# Side-chain changes in a minibinder against a twin-arginine translocation pathway signal protein

A loop glycine, with no side chain to shield its backbone, offers a hydrogen bond at the edge of this site, next to a set of strands bearing valine, isoleucine, methionine and tyrosine. The target is a twin-arginine translocation pathway signal protein from Alphaproteobacteria, possibly a single domain of it.

Target sequence: MSALDRHGATIKQRDVIGIVDFSQASRTPRFHIVDVMSGRSQSLLVAHGRGSDPDHSGWVERFSNSPGSAASSAGAYLVGSGYSGKHGRSQRLIGLDPENSNAEKRAIVIHAASYVSDDIVRTTGKLGRSQGCFAVAQTAIMEVLGQLGPGRMIYAAKI

The binder has 65 residues and meets the target with two helices and the loop between them.

Starting sequence: VPGETPEERRRREAEIRARHYRILRLMLEQAREHRAAVIDPTIARLLERLARHYEREIAKVLAAQ

All structures and binding outcomes here come from a predictive model, and none is measured experimentally. Each trial alters the baseline, meaning the best design so far.

1. In simulations of the complex, the p.His34Phe variant is predicted to bind more favorably than the starting design. On the binder's first helix, His34 lies against target Ile17, Val34, Asp35 and Val36 and hydrogen-bonds to the backbone of target Val34. Phenylalanine gives up that bond but also reaches target Asp15 and Val16, so broader packing probably outweighs the loss. This variant becomes the baseline.

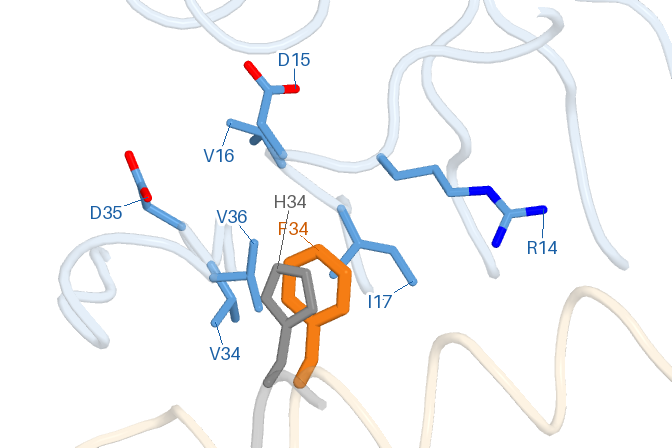
The p.His34Phe change, with the old side chain gray, the new one orange, and target residues including Val16, Ile17 and Val34 blue. These views use one predicted model apiece and draw its polar contacts as dashes; some don't hold up in repeat predictions, and the text doesn't count them.

2. The variant with p.Asp40Arg, p.Leu47Pro and p.Leu50Asp shows greatly reduced predicted binding. The model cannot place it reliably. In the baseline, the two leucines of the second helix cover target Ile19 and Tyr155, while loop residue Asp40 only grazes target Ser41. A helix-breaking proline and a charge on a nonpolar face are both plausible causes, though neither is isolated.

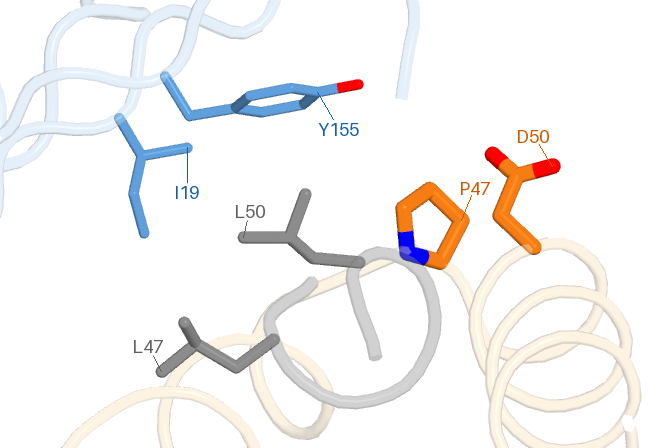
The p.Leu50Asp and p.Leu47Pro changes, overlaid on the baseline pose beside target Ile19 and Tyr155.

3. In this binder, p.Ile39Ser is predicted to reduce binding sharply. The binder's loop keeps its main-chain hydrogen bond with target Gly39, and serine adds another to that glycine's backbone. What disappears is the isoleucine's packing against the glycine, which suggests that a small polar group cannot replace that cover.

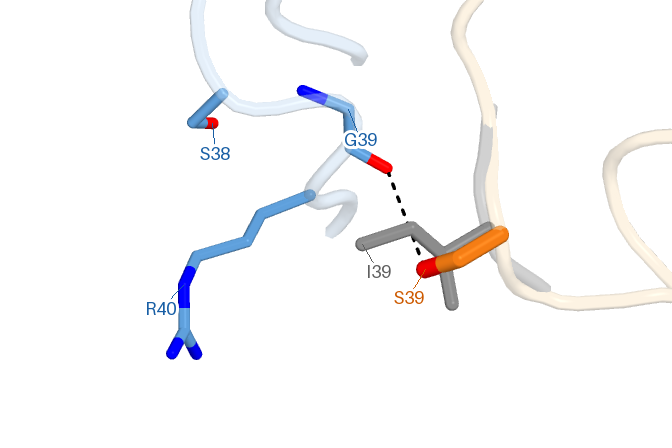
The p.Ile39Ser change beside target Ser38, Gly39 and Arg40.

4. The computed consequence of p.Val38Leu is much weaker binding. Like valine, the new loop residue touches target Val34, and it extends to target Gly39. The second helix gains contacts, but the first loses some with target Ala76, Asp35 and Val36. The larger side chain may shift how both helices sit.

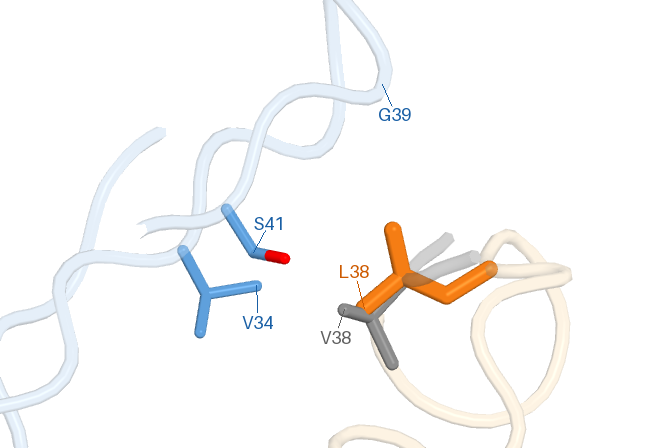
The p.Val38Leu change with target Val34, Gly39 and Ser41.

5. Introducing p.His20Met, p.Phe34Tyr and p.Leu46His is expected to lower binding severely. No dependable model of the complex emerges. Beforehand, binder His20 rests on target Pro98, Phe34 on the patch around target Ile17, and Leu46 on a surface including target Ile19 and His32. Added polarity at the latter two positions could be costly, but the changes cannot be separated.

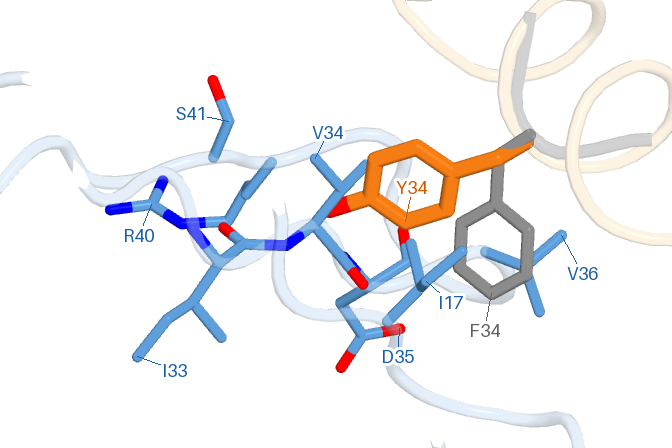
The p.Phe34Tyr change, overlaid on the baseline pose near target Ile17, Val34 and Val36.

6. The p.Glu29Ser variant roughly keeps its predicted affinity. Glu29, on the binder's first helix, forms a salt bridge with target Arg14, whereas serine makes no lasting contact. The bridge apparently contributes little, as is common for ion pairs that compete with water. The baseline retains glutamate.

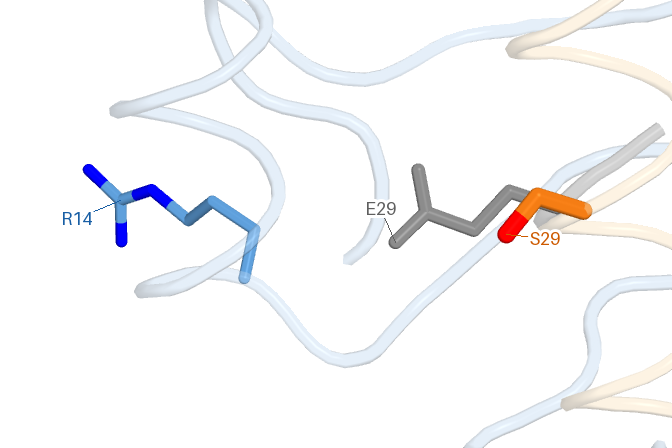
The p.Glu29Ser change beside target Arg14.

7. When modelled with the target, the p.Ile39Trp variant binds less favorably than the baseline. Tryptophan preserves the bond and packing with target Gly39, adds a hydrogen bond to the backbone of target Ser38, and leans on target Arg40. Binder Phe34 meanwhile trades target Asp35 for Arg14. These contacts do not readily explain the decline.

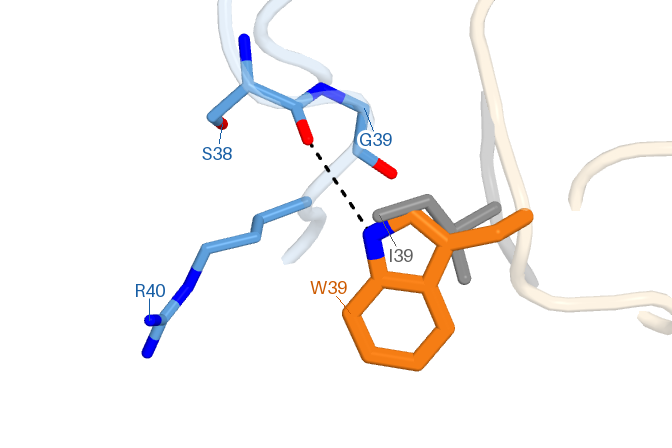
The p.Ile39Trp change with target Ser38, Gly39 and Arg40.

8. The variant with p.Phe34His, p.Val38Ala and p.Ile39Leu shows reduced binding in the model. Histidine hydrogen-bonds to the backbone of target Arg14 and Val34, and leucine reproduces the isoleucine's contacts with target Gly39. Alanine, however, no longer reaches target Val34. That gap may matter, although any of the three changes could contribute.

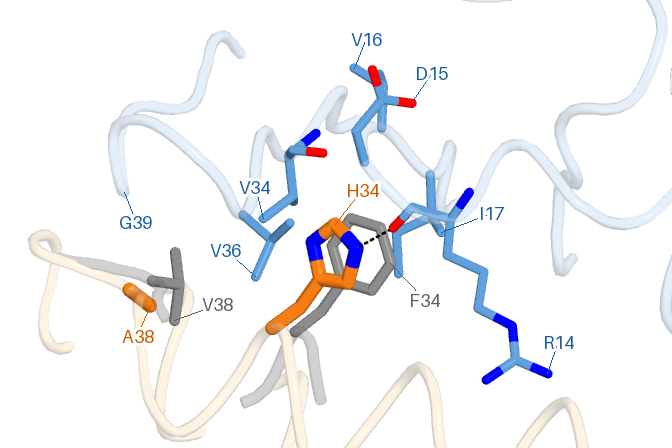
The p.Phe34His and p.Val38Ala changes near target Arg14, Ile17, Val34 and Gly39.

9. In this binder, p.Met27Val, p.Phe34Leu and p.Ile43Leu together cut predicted binding drastically. The variant's position on the target is uncertain. In the baseline, Met27 reaches target Ala76 and Met153, Phe34 spreads across target Ile17 and its neighbors, and Ile43 meets target His32. All the replacements remain hydrophobic, so reach and shape seem to matter as well.

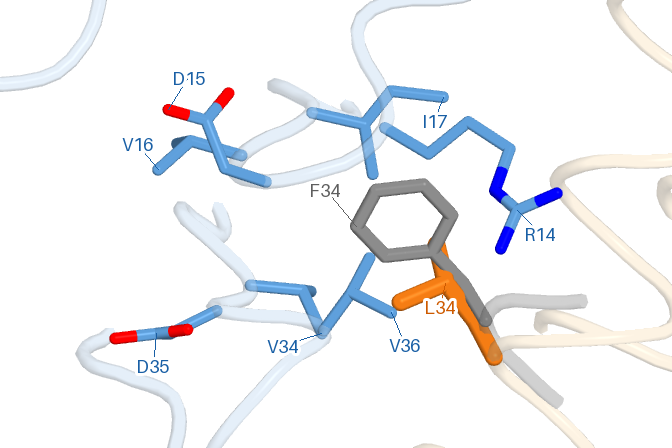
The p.Phe34Leu change with target Val16, Ile17, Val34 and Val36.

10. The modelled consequence of p.Glu29Tyr is essentially preserved binding. The salt bridge to target Arg14 goes again and tyrosine finds no stable partner, while binder Leu26 picks up target Ile11. With both a small and a large replacement tolerated, this position looks peripheral. The change is not carried forward.

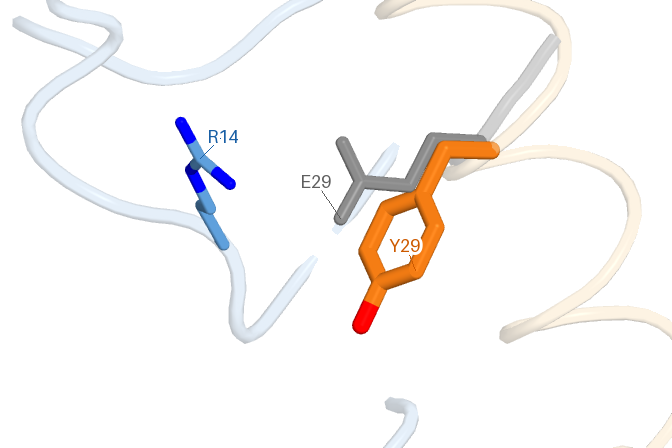
The p.Glu29Tyr change beside target Arg14.

11. Introducing p.Gln30Met is predicted to raise binding. On the first helix, glutamine only brushes target Arg14, Ile17 and Met153, whereas methionine settles against Arg14 and Met153. Binder Leu26 and Phe34 also meet the arginine, and binder Glu33 forms a salt bridge with it. A flexible nonpolar chain probably suits the arginine's aliphatic stem and the target methionine, outweighing some contacts lost elsewhere. This becomes the baseline, with Phe34 still in place.

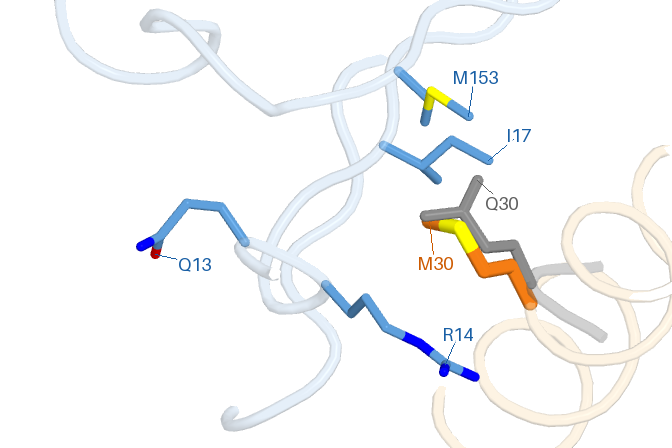
The p.Gln30Met change with target Gln13, Arg14, Ile17 and Met153.

12. The variant with p.Arg19Trp, p.Glu33Gly and p.Phe34Asp loses much of its predicted affinity. The model settles on no trustworthy arrangement. The changes replace an arginine resting on target Leu4, remove a salt bridge to target Arg14, and swap a well-packed ring for a carboxylate. Burying that charge and loosening the helix with glycine are likely liabilities, but their shares are unknown.

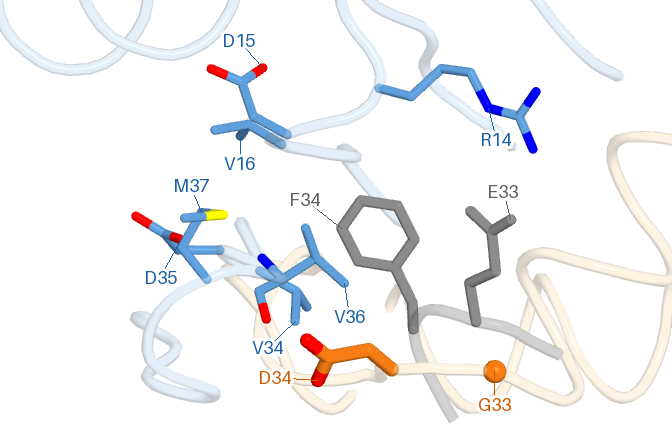
The p.Phe34Asp and p.Glu33Gly changes, overlaid on the baseline pose near target Arg14, Asp15, Val34 and Asp35.

13. The variant with p.Arg19His, p.Phe34His and p.Tyr54Leu is predicted to bind more favorably than the baseline. Binder position 19 exchanges contact with target Leu4 for a hydrogen bond to the backbone of target Leu96. Binder His34 bonds to the backbone of target Arg14 and Val34 while keeping most of the ring's packing. On the second helix, Leu54 stays against target Tyr155 but lacks the tyrosine's bond to target Asp97. Since phenylalanine outperforms histidine in trial 1, the gain cannot simply be credited to His34. All three changes join Met30 in the baseline.

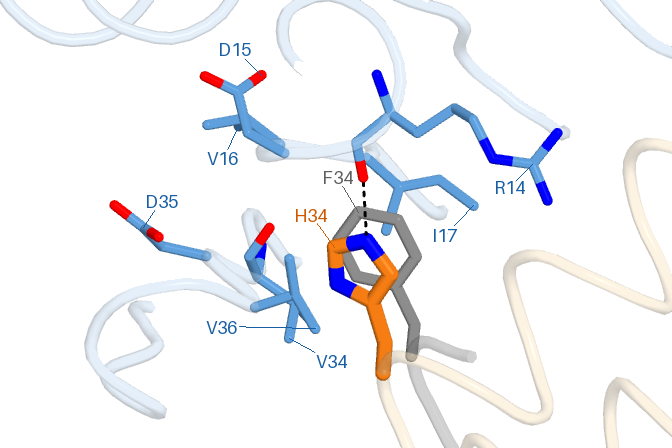
The p.Phe34His change with target Arg14, Val16, Ile17 and Val34.

14. The p.Ile23Thr variant shows about the same computed binding. Isoleucine on the first helix spans target Leu4 and Leu96, while threonine retains only Leu96. Binder His19 now also lies against that leucine and binder Leu26 reaches target Lys12, which may compensate. Isoleucine stays in the baseline.

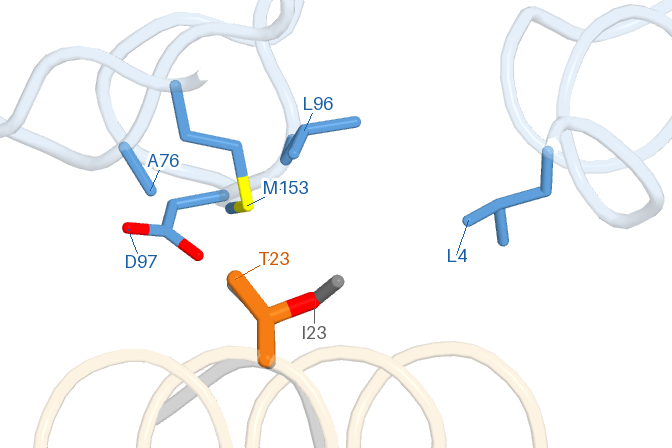
The p.Ile23Thr change near target Leu4, Ala76 and Leu96.

15. In this binder, p.Ile39Lys does not appreciably alter predicted binding. Lysine keeps the main-chain bond and packing with target Gly39 and adds a bond to the backbone of target Ser38. Its methylene groups may provide the cover that serine lacks without the bulk of tryptophan. The baseline is unchanged.

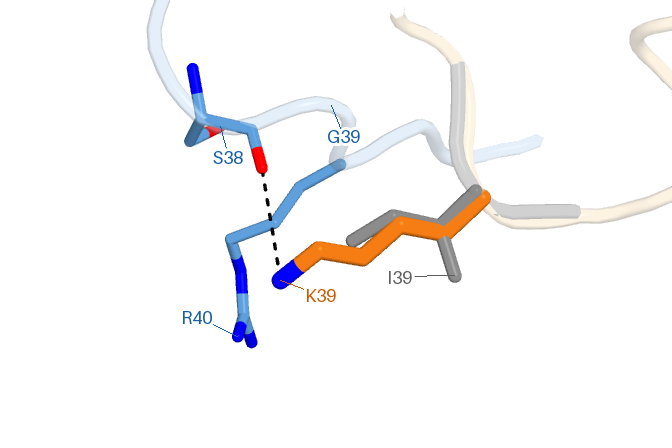
The p.Ile39Lys change beside target Ser38, Gly39 and Arg40.

16. The expected consequence of p.His19Phe is largely preserved binding. The hydrogen bond to the backbone of target Leu96 gives way to ring packing against target Ala3, Leu4 and Leu96. Polar and nonpolar contacts seem to be of similar worth here, and histidine is retained.

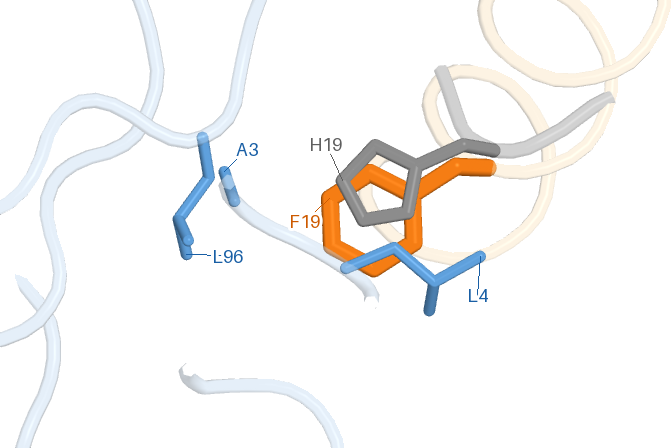
The p.His19Phe change with target Ala3, Leu4 and Leu96.

17. Introducing p.Leu24Phe, p.Ile43Val and p.Leu47Phe lowers modelled binding greatly. Binder position 24 hardly engages target Tyr155 with either side chain. On the second helix, Val43 keeps target Ser41 but loses His32, and Phe47 meets target Val34 instead of Ile19. The first helix also sheds contacts with target Ile17, Leu96 and Asp97, suggesting that the combination disturbs the fit across the interface.

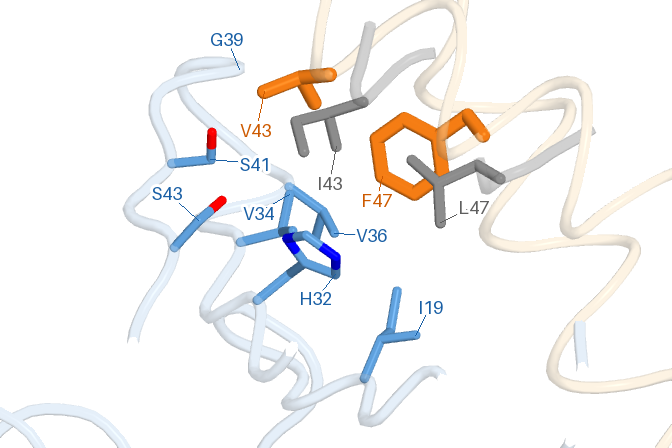
The p.Ile43Val and p.Leu47Phe changes near target Ile19, His32, Val34 and Ser41.

18. The p.Glu29Tyr variant, now made on the current baseline, keeps roughly the same predicted affinity. Tyrosine only skims target Arg14, and binder Glu33 leaves that arginine and touches target Val36. Both salt bridges therefore vanish at little apparent cost. The baseline keeps Glu29.

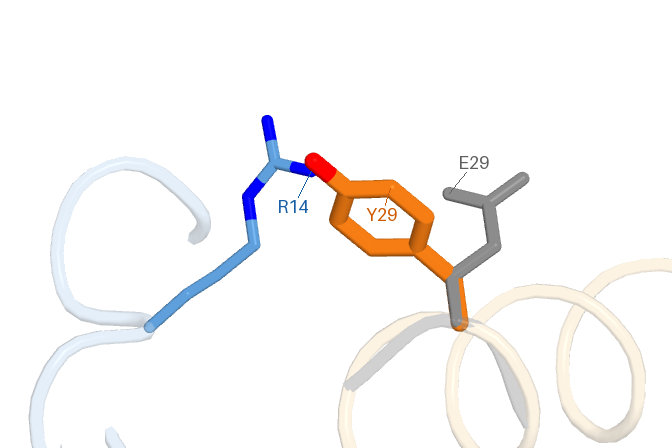
The p.Glu29Tyr change with target Arg14.

19. In the simulated complex, the variant with p.Asp40His, p.Ile43Glu and p.Leu47Ala is predicted to bind far less favorably than the baseline. Binder His40 gains a hydrogen bond to target Arg40, and binder Glu43 bonds to target Ser41 but gives up target His32. Alanine loses the leucine's contact with target Ile19, and binder His34 parts from target Arg14, Val16 and Ile17. The new polar contacts apparently fail to repay the lost packing.

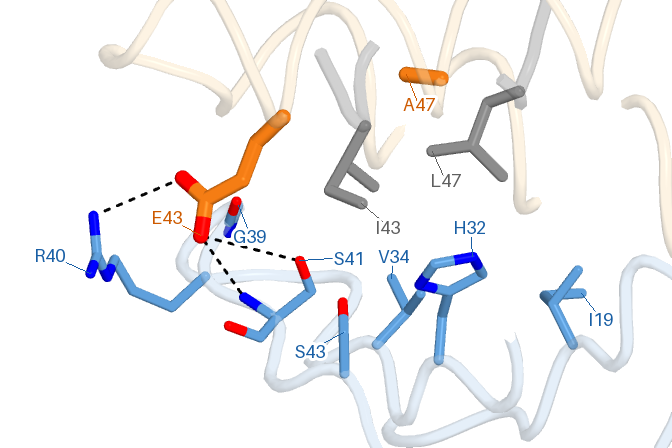
The p.Ile43Glu and p.Leu47Ala changes near target Ile19, His32, Arg40 and Ser41.

The best design overall comes from trial 13. It is predicted to bind far better than the start, with a confidently modelled interface. Its net changes are p.Arg19His, p.Gln30Met and p.Tyr54Leu, since position 34 returns to histidine.

Final sequence: VPGETPEERRRREAEIRAHHYRILRLMLEMAREHRAAVIDPTIARLLERLARHLEREIAKVLAAQ

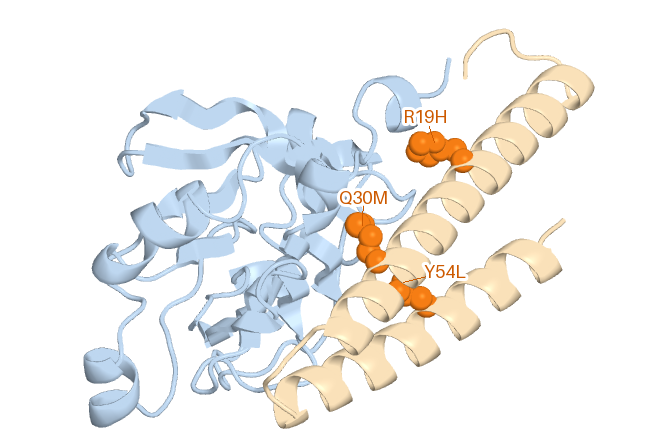
The whole final complex, with the target pale blue, the binder pale orange, and side chains that differ from the start as orange spheres.

Against this target, the predictions favor a closely fitted, largely nonpolar face. On the binder's first helix, they favor methionine at position 30 against target Arg14, and phenylalanine or histidine at 34 over target Ile17, Val34 and Val36, with binder Met27 covering target Met153. In the loop, they prefer valine at 38 and a chain such as isoleucine or lysine at 39, lying over target Gly39 while the backbones hydrogen-bond. On the second helix, the best design sets Ile43 and leucines 46, 47, 50 and 54 across target His32, Ile19 and Tyr155, though these positions, like Met27, are tested only in combinations.

Binder positions 19, 23 and 29 tolerate the single changes tried, and the salt bridges to target Arg14 look dispensable. The predictions disfavor leucine at 38 and serine or tryptophan at 39. Less certainly, because the evidence comes from grouped changes, they argue against putting charge or proline into the nonpolar face, resizing its side chains, or trading its packing for extra hydrogen bonds.